Nanobody design against ribosomal RNA small subunit methyltransferase D

The target was bacterial ribosomal RNA small subunit methyltransferase D: MGEIRITGGEFRGRIIRFPDEISLRPLTSFIRKAVFDSIDVEGAEILDLFAGSGSFGIEALSRGAKRVVFVEKSKKLSDAILKNLHALGIKSCKVVNQDVMSFLKSRSGREKYDIVFCDPPFSMNFDKDFFPLVKNFTRKYFILRRQKGKEIGDEKMLSEFFPYYKKRIYSDSVIFFAFERE

The starting nanobody, numbered sequentially along its chain, was: EVQLVESGGGLVQAGDSLRLSCTASGRTSSIKNMAWFRQAPGKEREFVSVIILSVGITDYADSVRGRFSISADSAKNTVYLQMNSLKPEDTAVYYCAVSFVSLLGWYKSQGQYEHWGQGTQVTVSS

Computed backbone of the complex, before any changes:
């Protein structure tokens, strides 16, 4: 059983629990706090792709996000997200137990979100259609985590669809903060 | 595809109990939420109850809380609505609905459901 502490907002200090999985690498509390200190989630509609433990989306809800859609392929992790949200009394969420590419293809053109967060397994290679699809879901920000040292191909593809972005390094992670200009 | 068949409706007197069933067939492994809605004559379809199958989380409309109970039998692909202490205002067509995503808080919106049964009539006389 993995545990993560919520670092800010309404549920600060609450613990979420989830089954351990080999590929699961949640943002540490330090990195998660640093990310949320640099973005404004108040009133935001958020898409949490590759949701894992749900820690990003749950933290966002704690910090005032309007609603979150979690997409997670693992049934065990999806059920854990549901249980944690229920225990917190959170009612503005959907949990989609589905492969992320299948989700994006089936809903393209029908949904947009203020913030799209994407934290895939570090070993994952993106399908060629991933970035153009994700752009169609993104109103303001697309946030992507990759493993430091393995991110160069992803950065090239990212820049073709999100020409405005910042890149920050946190320990073994590279986080891209891509945004839409008016 | 998924097909839903409701049963168990009928004419009863106020104070009576009734048990509705909704049996799903087809691609039932994709079903995440099963819900009951109802529609009285001249009214909009309204949420009654839901179960999130994988985790057993349930919820009810305030008008039925404490009187109605939802349960599931996964071996039969069936959900039940046990309706106790029925009132004339419970008179409606009761619909079973399913969603292929796990809805938390959104399960009260009929627009979130992919497939619907044909409905079963419940009539409660005073």
């Amino acid at each position: 059983m993995g545990e993560i502490r919520i670092t800010g907002g309404e549920f600060r200090g609450r613990i979420i629990r989830f089954p351990d999985e080999i590929s699961l690498r949640p943002l540490t509390s330090f990195i998660r706090k640093a990310v949320f200190d640099s973005i404004d989630v108040e009133g935001a509609e958020i898409l949490d792709l590759f949701a894992g433990s749900g820690s990003f989306g749950i933290e966002a809800l704690s910090r005032g996000a309007k609603r979150v859609v979690f997409v997670e392929k693992s049934k065990k992790l999806s059920d854990a997200i549901l249980k944690n949200l229920h225990a917190l009394g959170i009612k503005s969420c959907k949990v989609v137990n589905q492969d992320v590419m299948s989700f994006l293809k089936s809903r393209s053109g029908r949904e947009k979100y203020d913030i799209v967060f994407c934290d895939p397994p570090f070993s994952m290679n993106f399908d060629k259609d991933f970035f153009p699809l994700v752009k169609n879901f993104t109103r303001k920000y697309f946030i992507l985590r990759r493993q430091k040292g393995k991110e160069i191909g992803d950065e090239k593809m990212l820049s073709e669809f999100f020409p405005y972005y910042k890149k920050r390094i946190y320990s073994d992670s590279v986080i891209f903060f891509a945004f839409e200009r008016e | 595809e998924v097909q839903l068949v409701e049963s168990g409706g009928g004419l009863v007197q106020a104070g009576d109990s009734l048990r509705l069933s909704c049996t799903a067939s087809g691609r039932t492994s994709s079903i995440k939420n099963m819900a009951w809605f109802r529609q009285a004559p001249g009214k909009e379809r309204e949420f009654v109850s839901v179960i999130i199958l994988s985790v057993g989380i349930t919820d009810y409309a305030d008008s039925v809380r404490g009187r109605f109970s939802i349960s599931a039998d996964s071996a039969k692909n069936t959900v039940y609505l046990q309706m106790n202490s029925l009132k004339p205002e419970d008179t409606a067509v009761y619909y079973c609905a399913v969603s292929f995503v796990s809805l938390l808080g959104w399960y009260k919106s009929q627009g979130q459901y992919e497939h619907w049964g044909q409905g079963t009539q419940v009539t409660v006389s005073s």

All structures and binding effects were computed rather than measured, and may be mistaken.

The first candidate was S102D, and predicted binding moved sharply downward. Binder S102, in CDR3, had rested against target L82 and V95 and formed a backbone hydrogen bond with V95. The aspartate variant could not be placed reliably, perhaps because a charge suited this hydrophobic spot poorly.

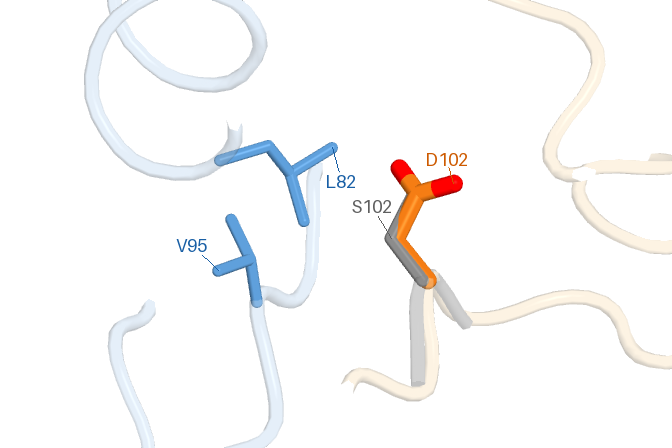
S102D beside target L82 and V95, with the old side chain gray, the new one orange and target residues blue. Each close-up shows one of several predicted models, with close polar atoms joined by dashes; only those that persist from model to model count as bonds in the text.

S54R with L103E was evaluated next, and the prediction was strongly unfavorable. Binder S54, in CDR2, had hydrogen-bonded to target D79, while L103, in CDR3, had lain against target K94. Both new charges might have seemed complementary, but no dependable complex emerged, and neither change could be singled out.

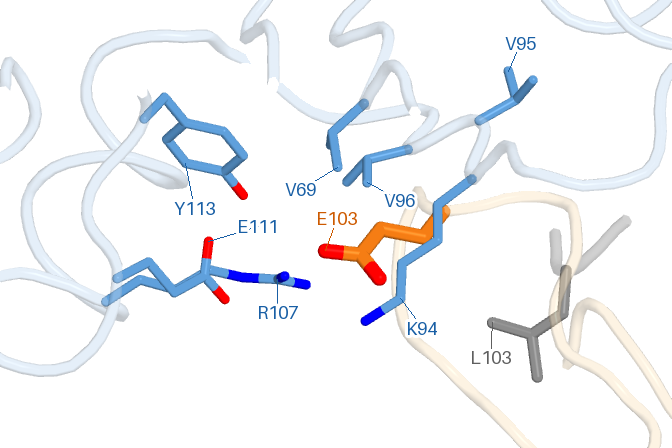
L103E laid onto the earlier pose, near target K94, V96 and R107.

With V101D and Y107E in CDR3, predicted affinity increased relative to the best design so far. Binder V101 had touched target V96; aspartate kept that contact and added salt bridges to target K94 and R107. Binder position 107 made no steady contact before or after, while I52 gained packing against target L82. Charge pairing plausibly helped, though it was not tested alone. Both changes were carried forward.

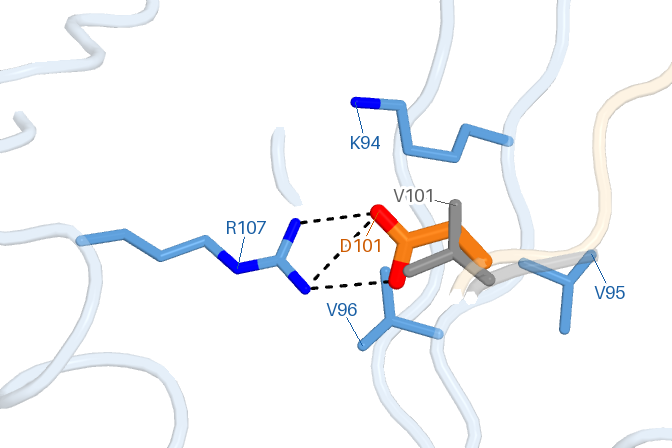
V101D with target K94, V96 and R107.

L103H and L104G together yielded a much looser predicted binder. Binder L103 had leaned on target K94, and its CDR3 neighbor L104 had touched target L85 while making backbone hydrogen bonds with S92 and C93. The model found no convincing arrangement, possibly because hydrophobic packing was removed and glycine loosened the paired backbone.

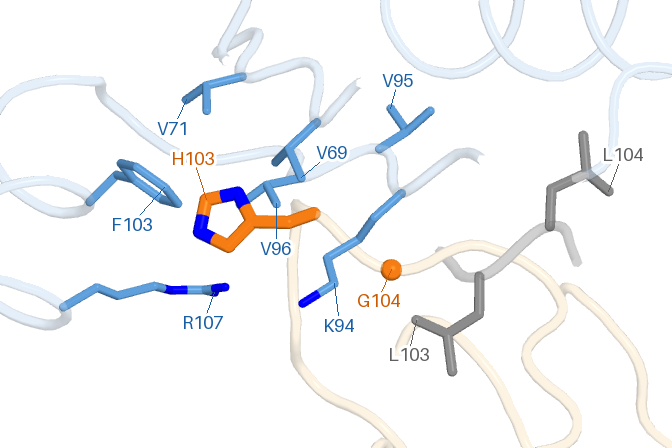
L103H and L104G laid onto the earlier pose, near target K94, V95 and V96.

For W106E with Q110E, both in CDR3, the computed direction of binding was upward. Binder W106 had lain against target R67; glutamate preserved that contact and added a salt bridge, a natural fit for arginine. Binder position 110 had no lasting contact in either form, and its share of the gain was unknown. This became the best design so far.

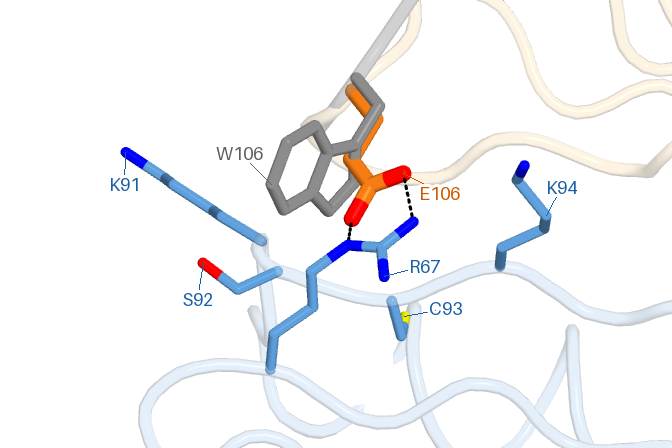
W106E with target R67, C93 and K94.

D101K with L104F was assessed, and the computed call was heavily unfavorable. Binder D101 had paired with target K94 and R107, and L104 had nestled against target L85, H86 and C93. No trustworthy complex was obtained. Lysine may have been repelled by the basic pair, and phenylalanine may have crowded its site.

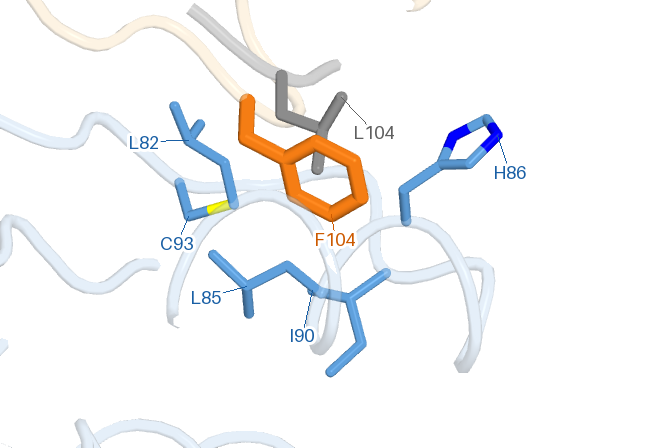
L104F laid onto the earlier pose, near target L85, H86 and C93.

With L104I alone, modelled affinity decreased against the best design so far. Isoleucine retained the contact with target L85 and the backbone bond to C93, but traded packing on H86 and C93 for L82. Binder E106 also reached target S92. Since the two side chains are isomers, shape apparently mattered as well as hydrophobicity.

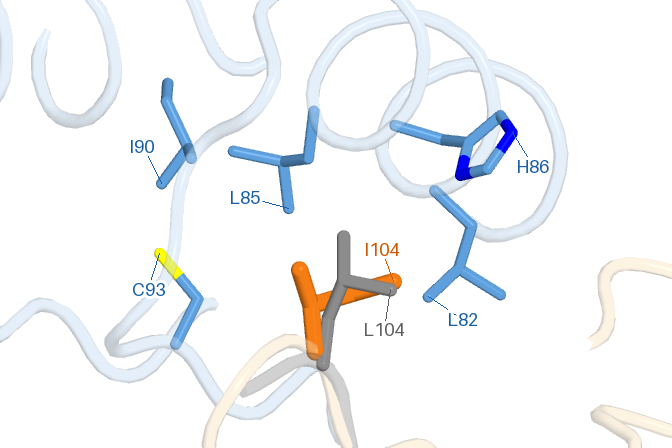
L104I with target L82, L85, H86 and C93.

Applying S102E and E106D gave a far weaker predicted binder, with no reliable position on the target. Glutamate put a charge where binder S102 had met target L82 and V95, echoing S102D, while aspartate shortened the side chain that had bridged to target R67. Either could have contributed.

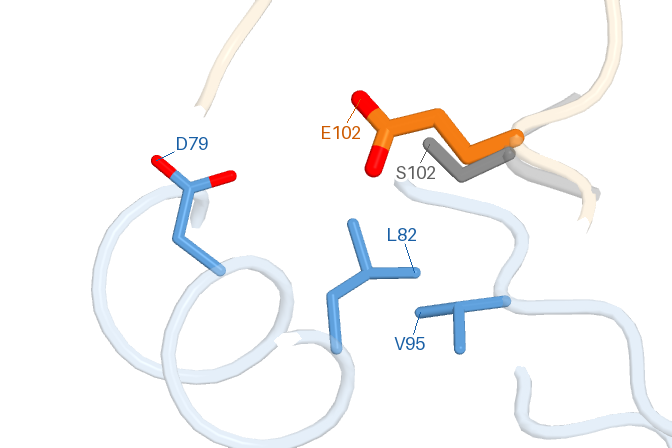
S102E with target D79, L82 and V95.

G105E with E106Q sent predicted binding steeply downward. Binder G105, in CDR3, had only grazed target K91, and E106 had paired with target R67. The variant's placement was too uncertain to interpret, but neutralizing E106 and replacing a flexible glycine were both possible costs.

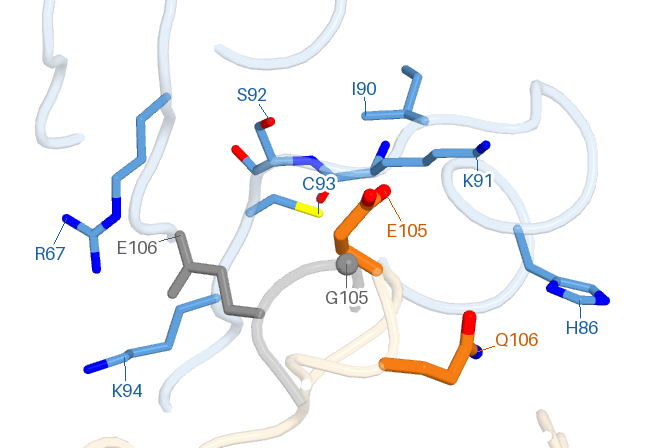
G105E and E106Q laid onto the earlier pose, near target R67 and K91.

S102Y with L104Y was evaluated, and the prediction was unfavorable. Both positions kept their backbone bonds. Binder Y102 added contact with target S78 and a hydrogen bond to D79, while Y104 reached target I90 and K91 and hydrogen-bonded to H86. Binder K32 also met target N97. However, binder D101 lost its salt bridge to K94, and E106 its packing against R67. The bulky rings may have gained contacts at the expense of more useful ones.

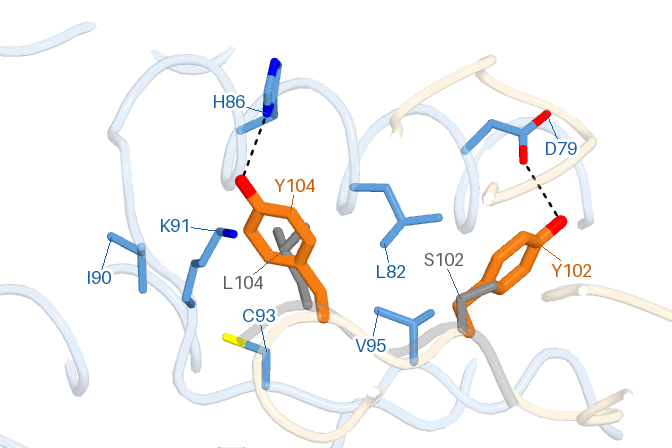
S102Y and L104Y with target D79, L82, H86 and V95.

With N33T in CDR1, computed affinity rose above that of the best design so far. Neither side chain contacted the target consistently, so direct contacts did not explain the gain. Binder I57 newly touched target L82, and E106 touched target C93, suggesting an indirect adjustment of the loops. The change was kept.

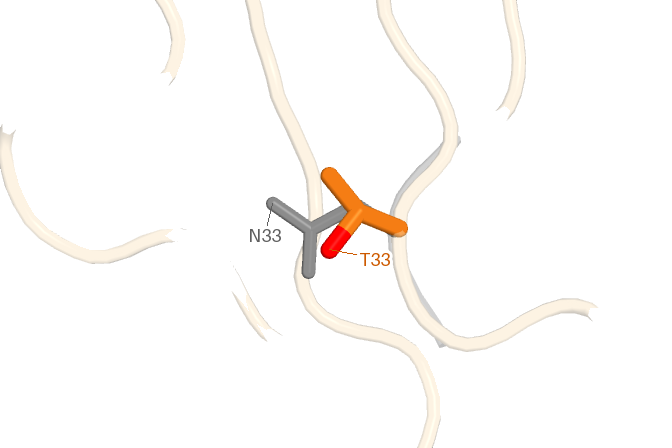
N33T, with no target residue close enough to be drawn.

K32H with L103Q yielded a much looser predicted binder, without a credible bound arrangement. Binder K32, in CDR1, had merely brushed target N97, whereas L103 had rested on target K94. Every polar replacement of L103 had now fared badly, suggesting that leucine suited the lysine's hydrocarbon stem, although each came with another change.

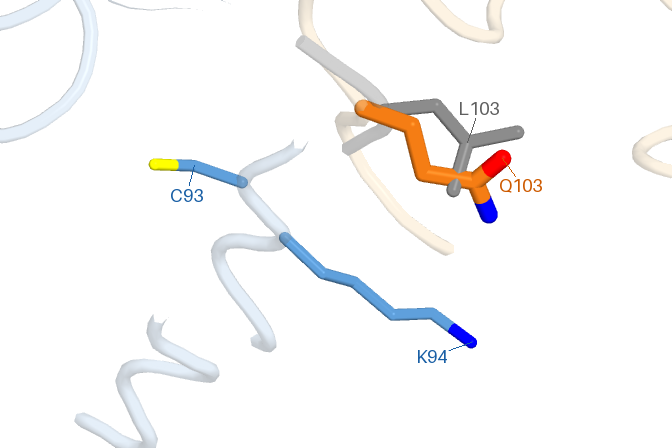
L103Q with target C93 and K94.

For E106Q alone, the modelled direction of binding was downward. Glutamine lost the salt bridge to target R67 and only skimmed that residue and K91 through K94. Binder L104 also lost its packing against target C93. Because glutamine resembles glutamate in size, this pointed to the value of the negative charge.

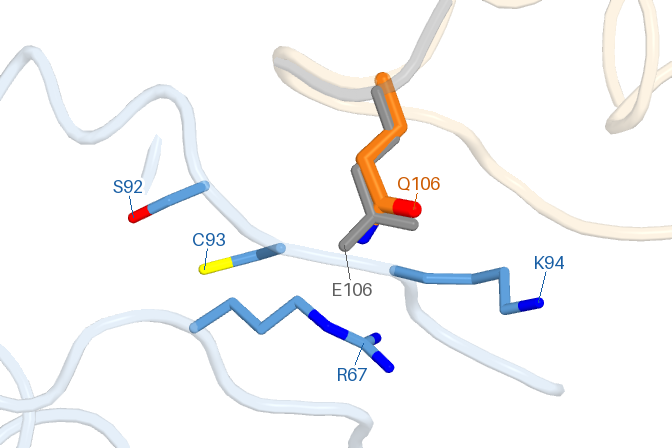
E106Q with target R67, S92, C93 and K94.

I52L with E106F was assessed, and the computed call was unfavorable. In CDR2, binder L52 scarcely reached target L82, which isoleucine had packed against, and I57 lost that contact too. Binder F106 lay against target R67, S92 and C93 but could form no salt bridge, and L104 lost its packing against C93. Both changes may have cost something.

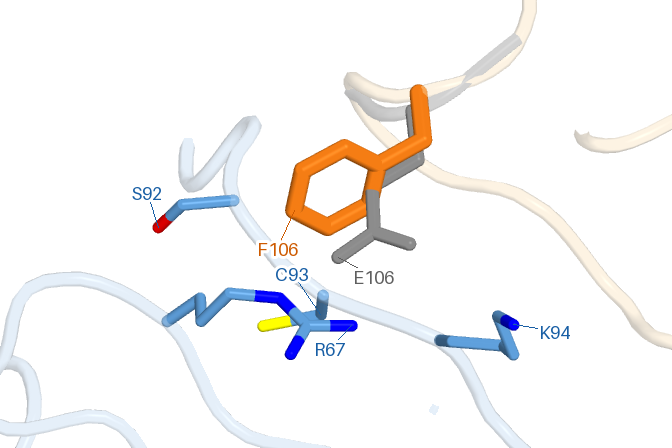
E106F with target R67, S92, C93 and K94.

With K32N and D101M, predicted affinity fell far below that of the best design so far, and the complex could not be modelled dependably. Binder K32 had made only glancing contact with target N97, so removing the charge that paired D101 with target K94 and R107 seemed the likelier cause, though it was not isolated.

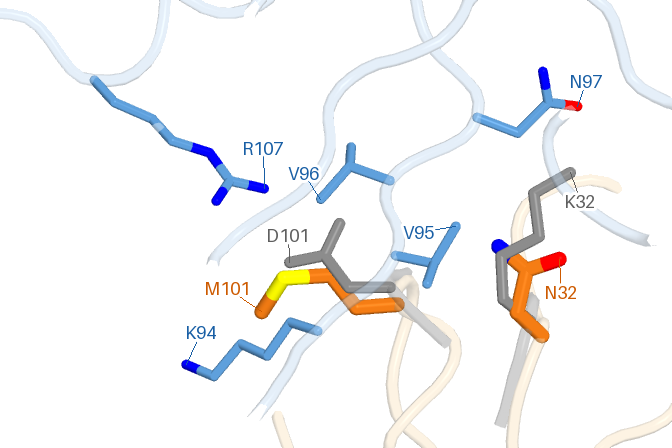
K32N and D101M with target K94, N97 and R107.

The best design overall carried N33T, V101D, W106E, Y107E and Q110E, and was predicted to bind far better than the start: EVQLVESGGGLVQAGDSLRLSCTASGRTSSIKTMAWFRQAPGKEREFVSVIILSVGITDYADSVRGRFSISADSAKNTVYLQMNSLKPEDTAVYYCAVSFDSLLGEEKSEGQYEHWGQGTQVTVSS

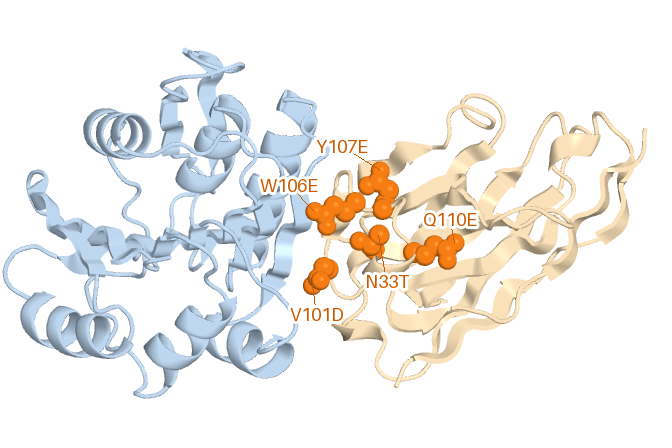
The final complex, with the target pale blue, the binder pale orange and side chains differing from the start as orange spheres.

The predictions favored a CDR3 whose backbone paired with the target's strand edge, through binder S102 to V95 and L104 to S92 and C93. They preferred small, uncharged serine at 102 and leucine at 103 and 104, flanked by acids: binder D101 for target K94 and R107, and E106 for target R67. Binder Q112 also hydrogen-bonded to target K94.

CDR2 covered the neighboring helix, with hydrophobic binder I52, V55 and I57 around target L82 and S54 hydrogen-bonded to target D79, while binder D59 paired with target K91. Threonine was favored at binder position 33, apparently indirectly.

The predictions argued against charge at binder position 102, polar residues at 103, reshaping L104, and removing the acids at 101 or 106. The evidence was clearest for S102D, L104I and E106Q, each tested alone; the rest came from combined changes.